# Mutating a minibinder against a GPW/gp25 family protein

The target was a GPW/gp25 family protein.

Target sequence: MTNLNEITYIDWQLKLNAIGGVAEGADDINQCIAIILLTKKGSVPHRPTFGSDIYKYIDYPINEATPNIVREATDAITMWETRIKINSIEVEIEESILTVKVEWTLKDSNANGVAEVSYDTTA

Starting binder: PSRRFKFKVQEYDGGIYTLSPVYEDEDEEYYWAVVDKSGNLQYGYADSEEELEQLKAEAKKKLLQ

Here is the predicted structure of the unmutated complex.
């Protein structure tokens, strides 16, 4: 069982580039996925391919946006978060908020979880 | 009201993704999409699950050309 304080510490460190460190628990995986999806490609010095291009599609009509968002999310997560397999991706828009939910399963066990990120389509 | 699209993710023929929708609501249309890694997209609606699979297969052929 992972220590709760240790999980919380890893979560606080993730924004400081803790990706690829020794990670435990579903919260670490969810945070890594969130950072991958929310980071624009080209915005990280020395890692120009890190992140996703989802932001390019958030103001498209939802029927055109959704397939491209699912493709971008799948590609980005598969490249940078290699511990999991993606089971499904849900795209939802409600008013001005576009939400992406990623259901995943650990490759080496039957543990699963759901990561969620949101985008403001008016910003 | 909200619109929701949930997909089971599949990769086909070196990077063409076939998005197999998961319908949670019987009133939803049979939406489908096929997209490649460059963002070339085919999508639409179908009247039945049989037509859905046929349209996805045709779209995959179009993107492979």
């Amino acid at each position: 069982m992972t220590n709760l304080n240790e999980i919380t510490y890893i979560d606080w460190q993730l924004k400081l580039n803790a990706i690829g460190g020794v990670a435990e628990g579903a919260d670490d995986i969810n945070q890594c996925i969130a950072i991958i999806l929310l980071t624009k490609k080209g915005s990280v010095p020395h890692r120009p391919t890190f992140g996703s291009d989802i932001y390019k599609y958030i103001d498209y009509p939802i029927n055109e946006a959704t397939p491209n968002i699912v493709r971008e999310a799948t590609d980005a997560i598969t490249m940078w978060e290699t511990r999991i397999k993606i089971n499904s991706i849900e795209v939802e828009i409600e008013e001005s908020i576009l939400t992406v939910k990623v259901e995943w399963t650990l490759k080496d066990s039957n543990a699963n979880g759901v990561a969620e990120v949101s985008y403001d389509t008016t910003a | 009201p909200s619109r929701r699209f949930k997909f089971k993710v599949q990769e086909y023929d070196g990077g063409i993704y076939t998005l197999s929708p998961v319908y949670e609501d019987e009133d939803e249309e049979y939406y489908w999409a096929v997209v490649d890694k460059s963002g070339n997209l085919q999508y639409g609606y179908a009247d039945s699950e049989e037509e859905l699979e046929q349209l996805k297969a045709e779209a995959k052929k179009k993107l492979l050309q």

Every structure and binding effect described here was predicted by computation, not measured.

## The binder's first strand and the sheet beside it

The first step, K6→R + Y17→N + G39→Q, was predicted to impair binding. Binder K6, in the first strand, had formed a salt bridge with target E103, while G39 only grazed the target. Y17, in the second strand, had lain against target R71 and T74 and hydrogen-bonded to D75. The variant could not be placed reliably, and the starting sequence remained the working design.

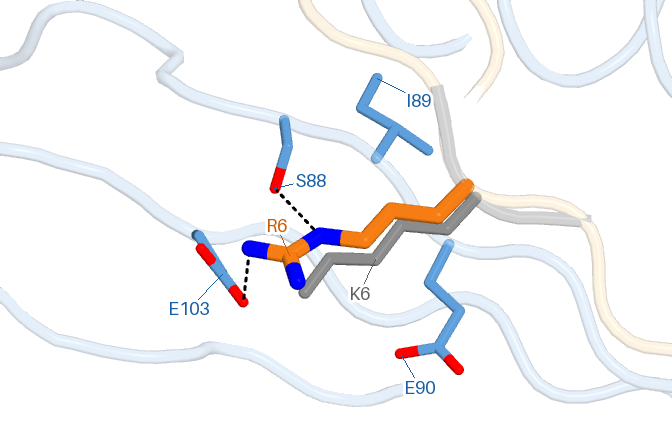
K6→R, with the old side chain in gray, the new one in orange, and target S88, I89, E90 and E103 in blue. Each close-up shows one of several predicted models, with close polar atoms joined by dashes; only those that persist from model to model count as bonds in the text.

With K6→R alone, predicted binding was essentially unchanged. Arginine still touched target E90 but lost the bridge to E103, and was not adopted. Its neutrality suggested that the previous setback involved Y17→N, G39→Q or the combination.

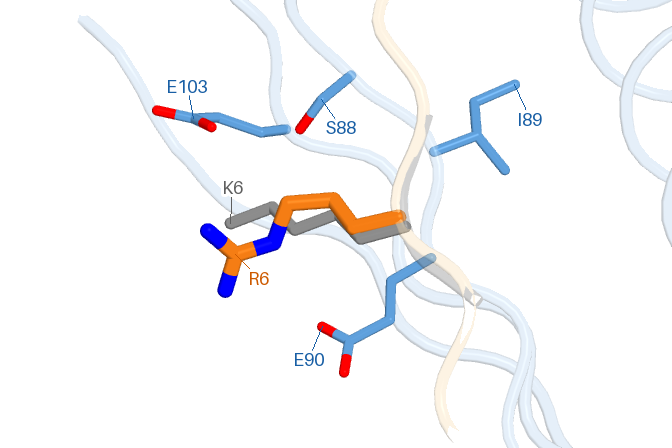
K6→R beside target S88, E90 and E103.

F5→Y + V35→I + Y43→Q came out about level in the prediction and was not kept. Tyrosine preserved binder F5's contacts with target I62 and T66. The larger I35 reached target P67 and N68 as well as R71, whereas Q43 largely gave up the ring's hold on target N63 and E64. Gains and losses may have cancelled.

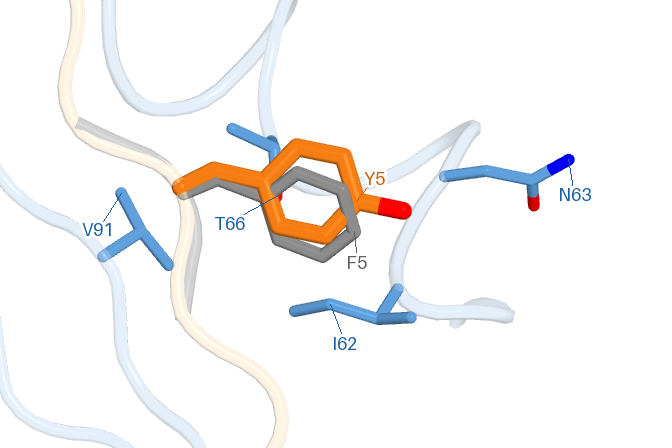
F5→Y among target I62, N63, T66 and V91.

R3→D + V9→Y + K37→W weakened predicted binding. Binder R3 had rested on target I62, V9 on target T74, and the loop residue K37 had paired with target D75. Losing positive charge near an acidic surface may have hurt, but no dependable complex emerged to show it.

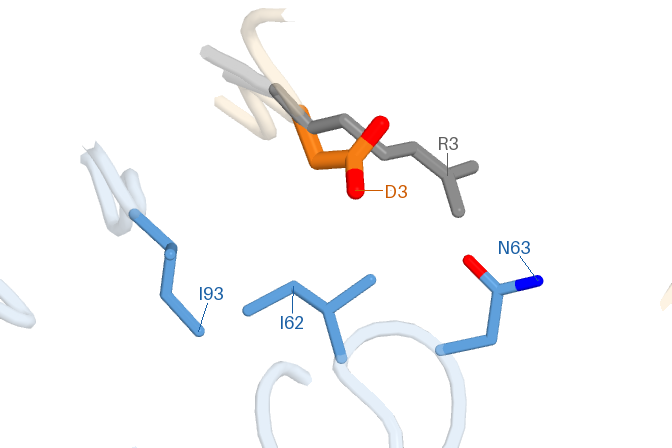
R3→D near target I62, N63 and I93.

R4→Y + K6→Y + D36→Q was less likely to bind, by the model. Binder R4 and K6 had formed salt bridges with target E90 and E103, and D36's backbone had hydrogen-bonded to target R71. Tyrosines cannot replace those charge pairs, a plausible cause, although the variant's placement was uncertain.

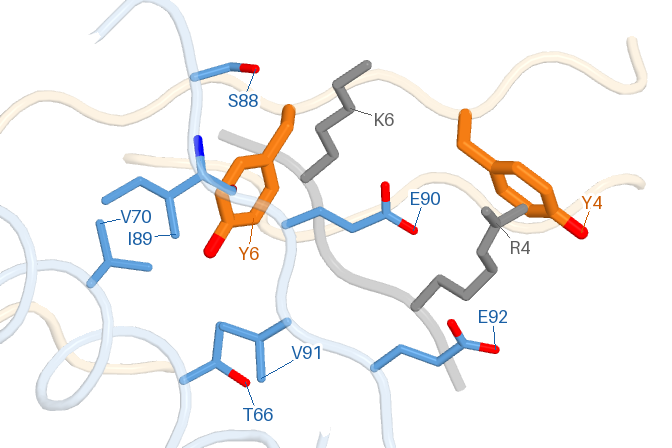
K6→Y and R4→Y, overlaid on the earlier design's pose, near target S88, E90 and E92.

## Along the paired strands

F7→M made predicted binding much stronger and became the working design. Binder residue 7 kept its backbone hydrogen bond to target I89, while its side chain moved from target T66 to V70. Flexible methionine may have fitted between the target's strand and helix better than a rigid ring. Nearby, binder R3 shifted from target I62 to I93.

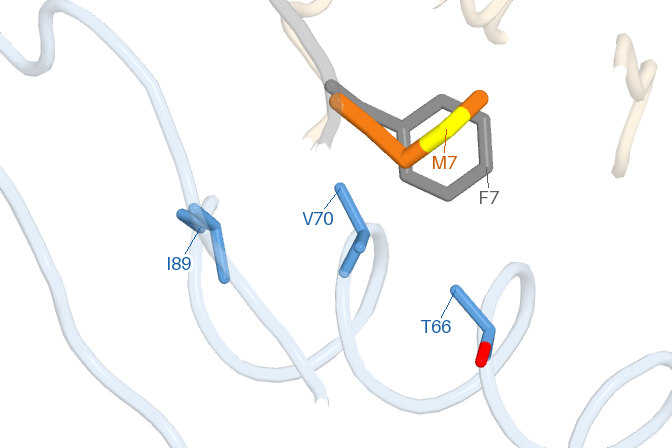
F7→M with target T66, V70 and I89.

F5→T sharply reduced predicted binding. Threonine retained the backbone bond to target V91 and the contact with T66, but no longer reached I62. Since tyrosine had kept that contact, the position seemed to need a large ring to cover the hydrophobic isoleucine.

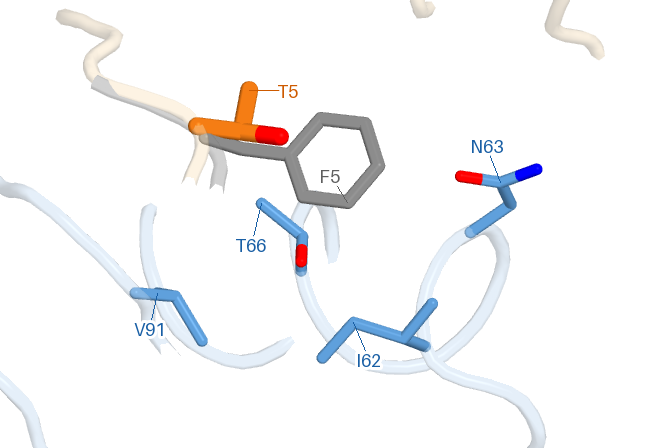
F5→T facing target I62, T66 and V91.

R3→K + V9→L + K37→D came out far behind in the prediction. Binder L9 gained contacts with target V70 and I89, but K3 lost the arginine's hydrogen bonds to target I93, and D37 put a negative charge near target D75. A frayed strand end and charge repulsion could each have contributed.

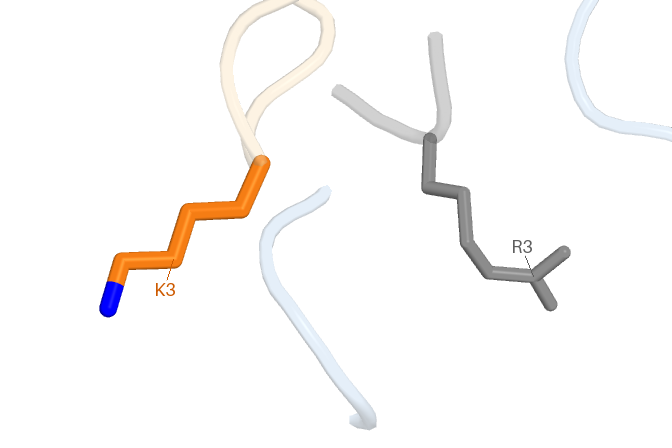
R3→K, with the old binder overlaid on the new pose and no target residue near enough to draw.

K6→Q was predicted to impair binding. Glutamine hydrogen-bonded to target S88 and E103 in place of lysine's salt bridge, and binder M7 slipped off target V70. With arginine tolerated earlier, positive charge near target E90 and E103 probably mattered more than one particular bridge.

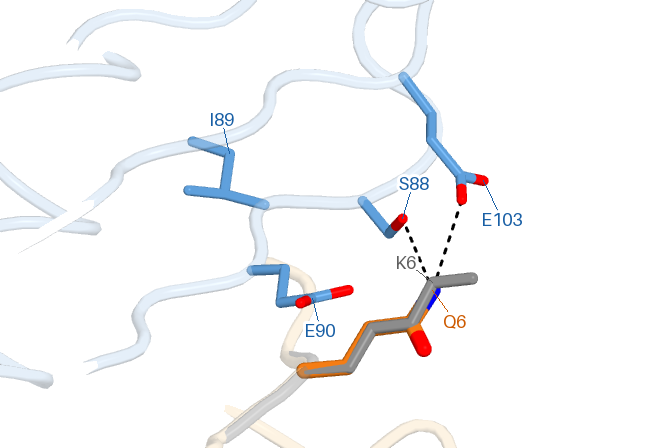
K6→Q next to target S88, E90 and E103.

After R3→W + F5→Y + D36→M, predicted binding was much weaker. The original binder residues had made backbone hydrogen bonds to target I93, V91 and R71, respectively. Such bonds can survive a side-chain swap, and without a trustworthy model of the complex the loss went unexplained.

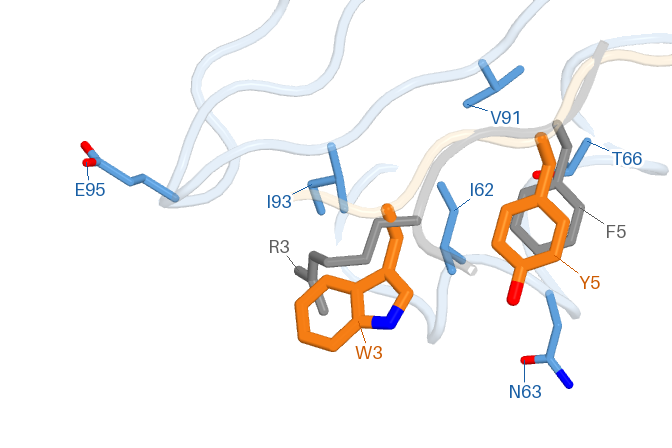
F5→Y and R3→W with target I62, T66, V91 and I93.

## The sheet over the target's helix

F5→Y + Y31→W + V35→E was far less likely to bind, by the model, and found no convincing position on the target. In the binder's third strand, Y31 had hydrogen-bonded to the backbone of target N63, and V35 had touched target P67 and R71. Because tyrosine had once substituted adequately for F5 against target I62, suspicion fell more on tryptophan's bulk or a partly buried glutamate.

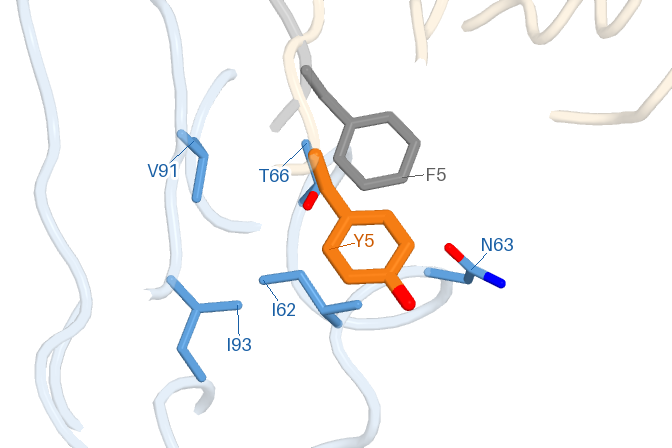
F5→Y near target I62, N63, T66 and V91.

Y31→F + L41→V + L52→V improved predicted binding, and all three joined M7 in the working design. Lacking the hydroxyl, binder F31 gave up the hydrogen bond but lay against both target N63 and P67. V41, in the fourth strand, kept target P67 and released E64, while helical residue 52 had no lasting target contact before or after. A snugger fit around the proline was plausible, though no mutation was isolated. Binder M7 also lost target V70, so that contact was apparently dispensable.

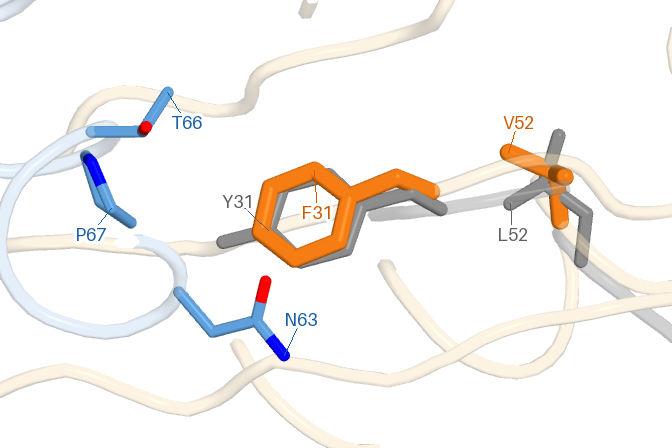
Y31→F and L52→V, with target N63, T66 and P67.

P1→K + R4→N + L19→N greatly reduced predicted binding, leaving no reliable complex. Binder P1 had made no regular contact, but R4 had paired with target E90, and L19 had covered target P67 and V70. Asparagine supplies neither the charge nor the greasy surface, so either loss could have mattered.

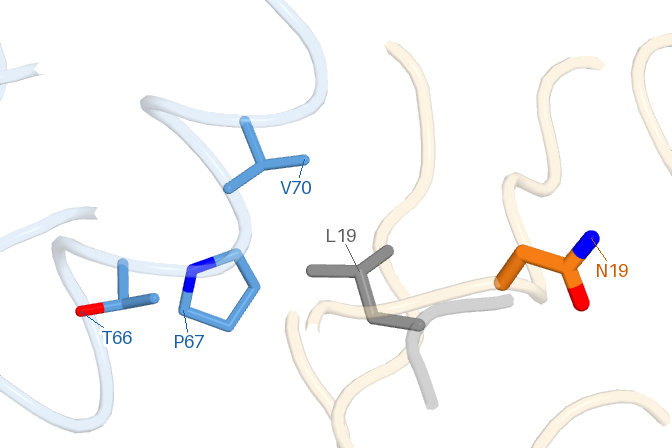
L19→N, overlaid on the earlier design's pose, beside target T66, P67 and V70.

## The margins of the interface

Q10→E + G14→N + T18→G came out ahead in the prediction and was carried into the working design. None of these binder positions, in the first two strands and the loop between them, consistently touched the target before or after. Binder Y17 regained contact with target T74, hinting at an adjustment of the sheet, but the contacts explained little else.

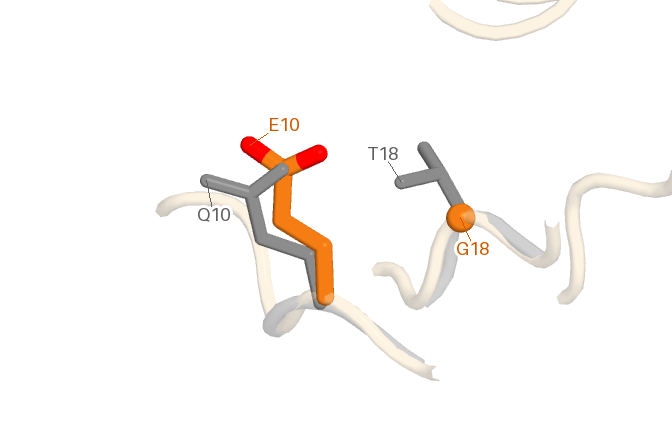
Q10→E and T18→G, with no target residue close enough to show.

Y43→W left predicted binding about the same and was not retained. The bigger ring in the binder's fourth strand stayed on target N63 but lost E64, so its extra surface apparently added nothing.

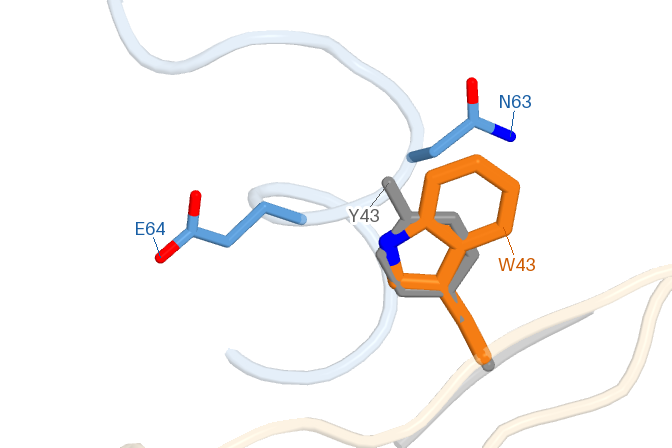
Y43→W against target N63 and E64.

R3→H + V22→A + V41→L gave weaker predicted binding. Binder H3 kept the backbone bond to target I93 but lost I62, and A22, like valine, only skimmed target S88. L41 recovered target E64, while binder G39 lost a backbone hydrogen bond to target N68. The cause could not be assigned to one mutation.

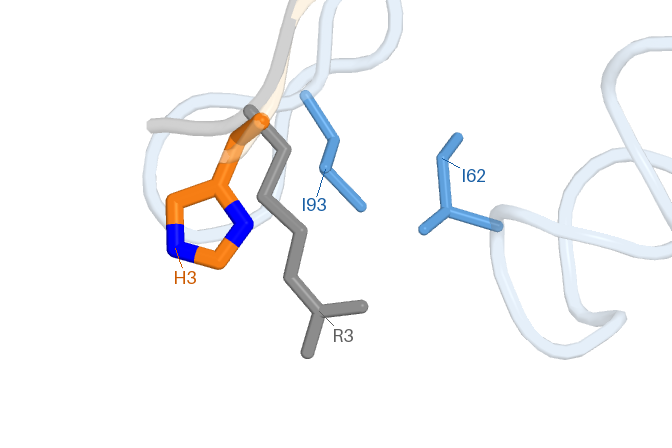
R3→H beside target I62 and I93.

## The interface as a whole

The best design came out far ahead of the start in the prediction and carried F7→M + Q10→E + G14→N + T18→G + Y31→F + L41→V + L52→V.

Final binder: PSRRFKMKVEEYDNGIYGLSPVYEDEDEEYFWAVVDKSGNVQYGYADSEEEVEQLKAEAKKKLLQ

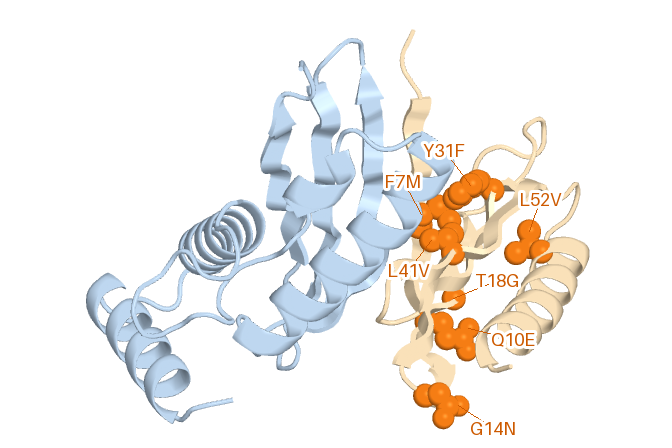
The final complex, with the target pale blue, the binder pale orange and side chains that differ from the start as orange spheres.

The predictions favored a binder whose residues 3, 5 and 7 paired by backbone with target I93, V91 and I89. Along that strand, single mutations supported an aromatic ring at 5, a positive charge at 6 and methionine over phenylalanine at 7. Combined mutations suggested keeping the arginines at 3 and 4.

Over the helix, where the evidence came mostly from combinations, the favored design gathered hydrophobic L19, F31, A33, V35 and V41 around target P67, and met target D75 with Y17's hydrogen bond and K37's positive charge. The predictions argued against a small residue at binder position 5 or a neutral one at 6 and, less certainly, against polar residues at 19 and 35 or an acid at 37.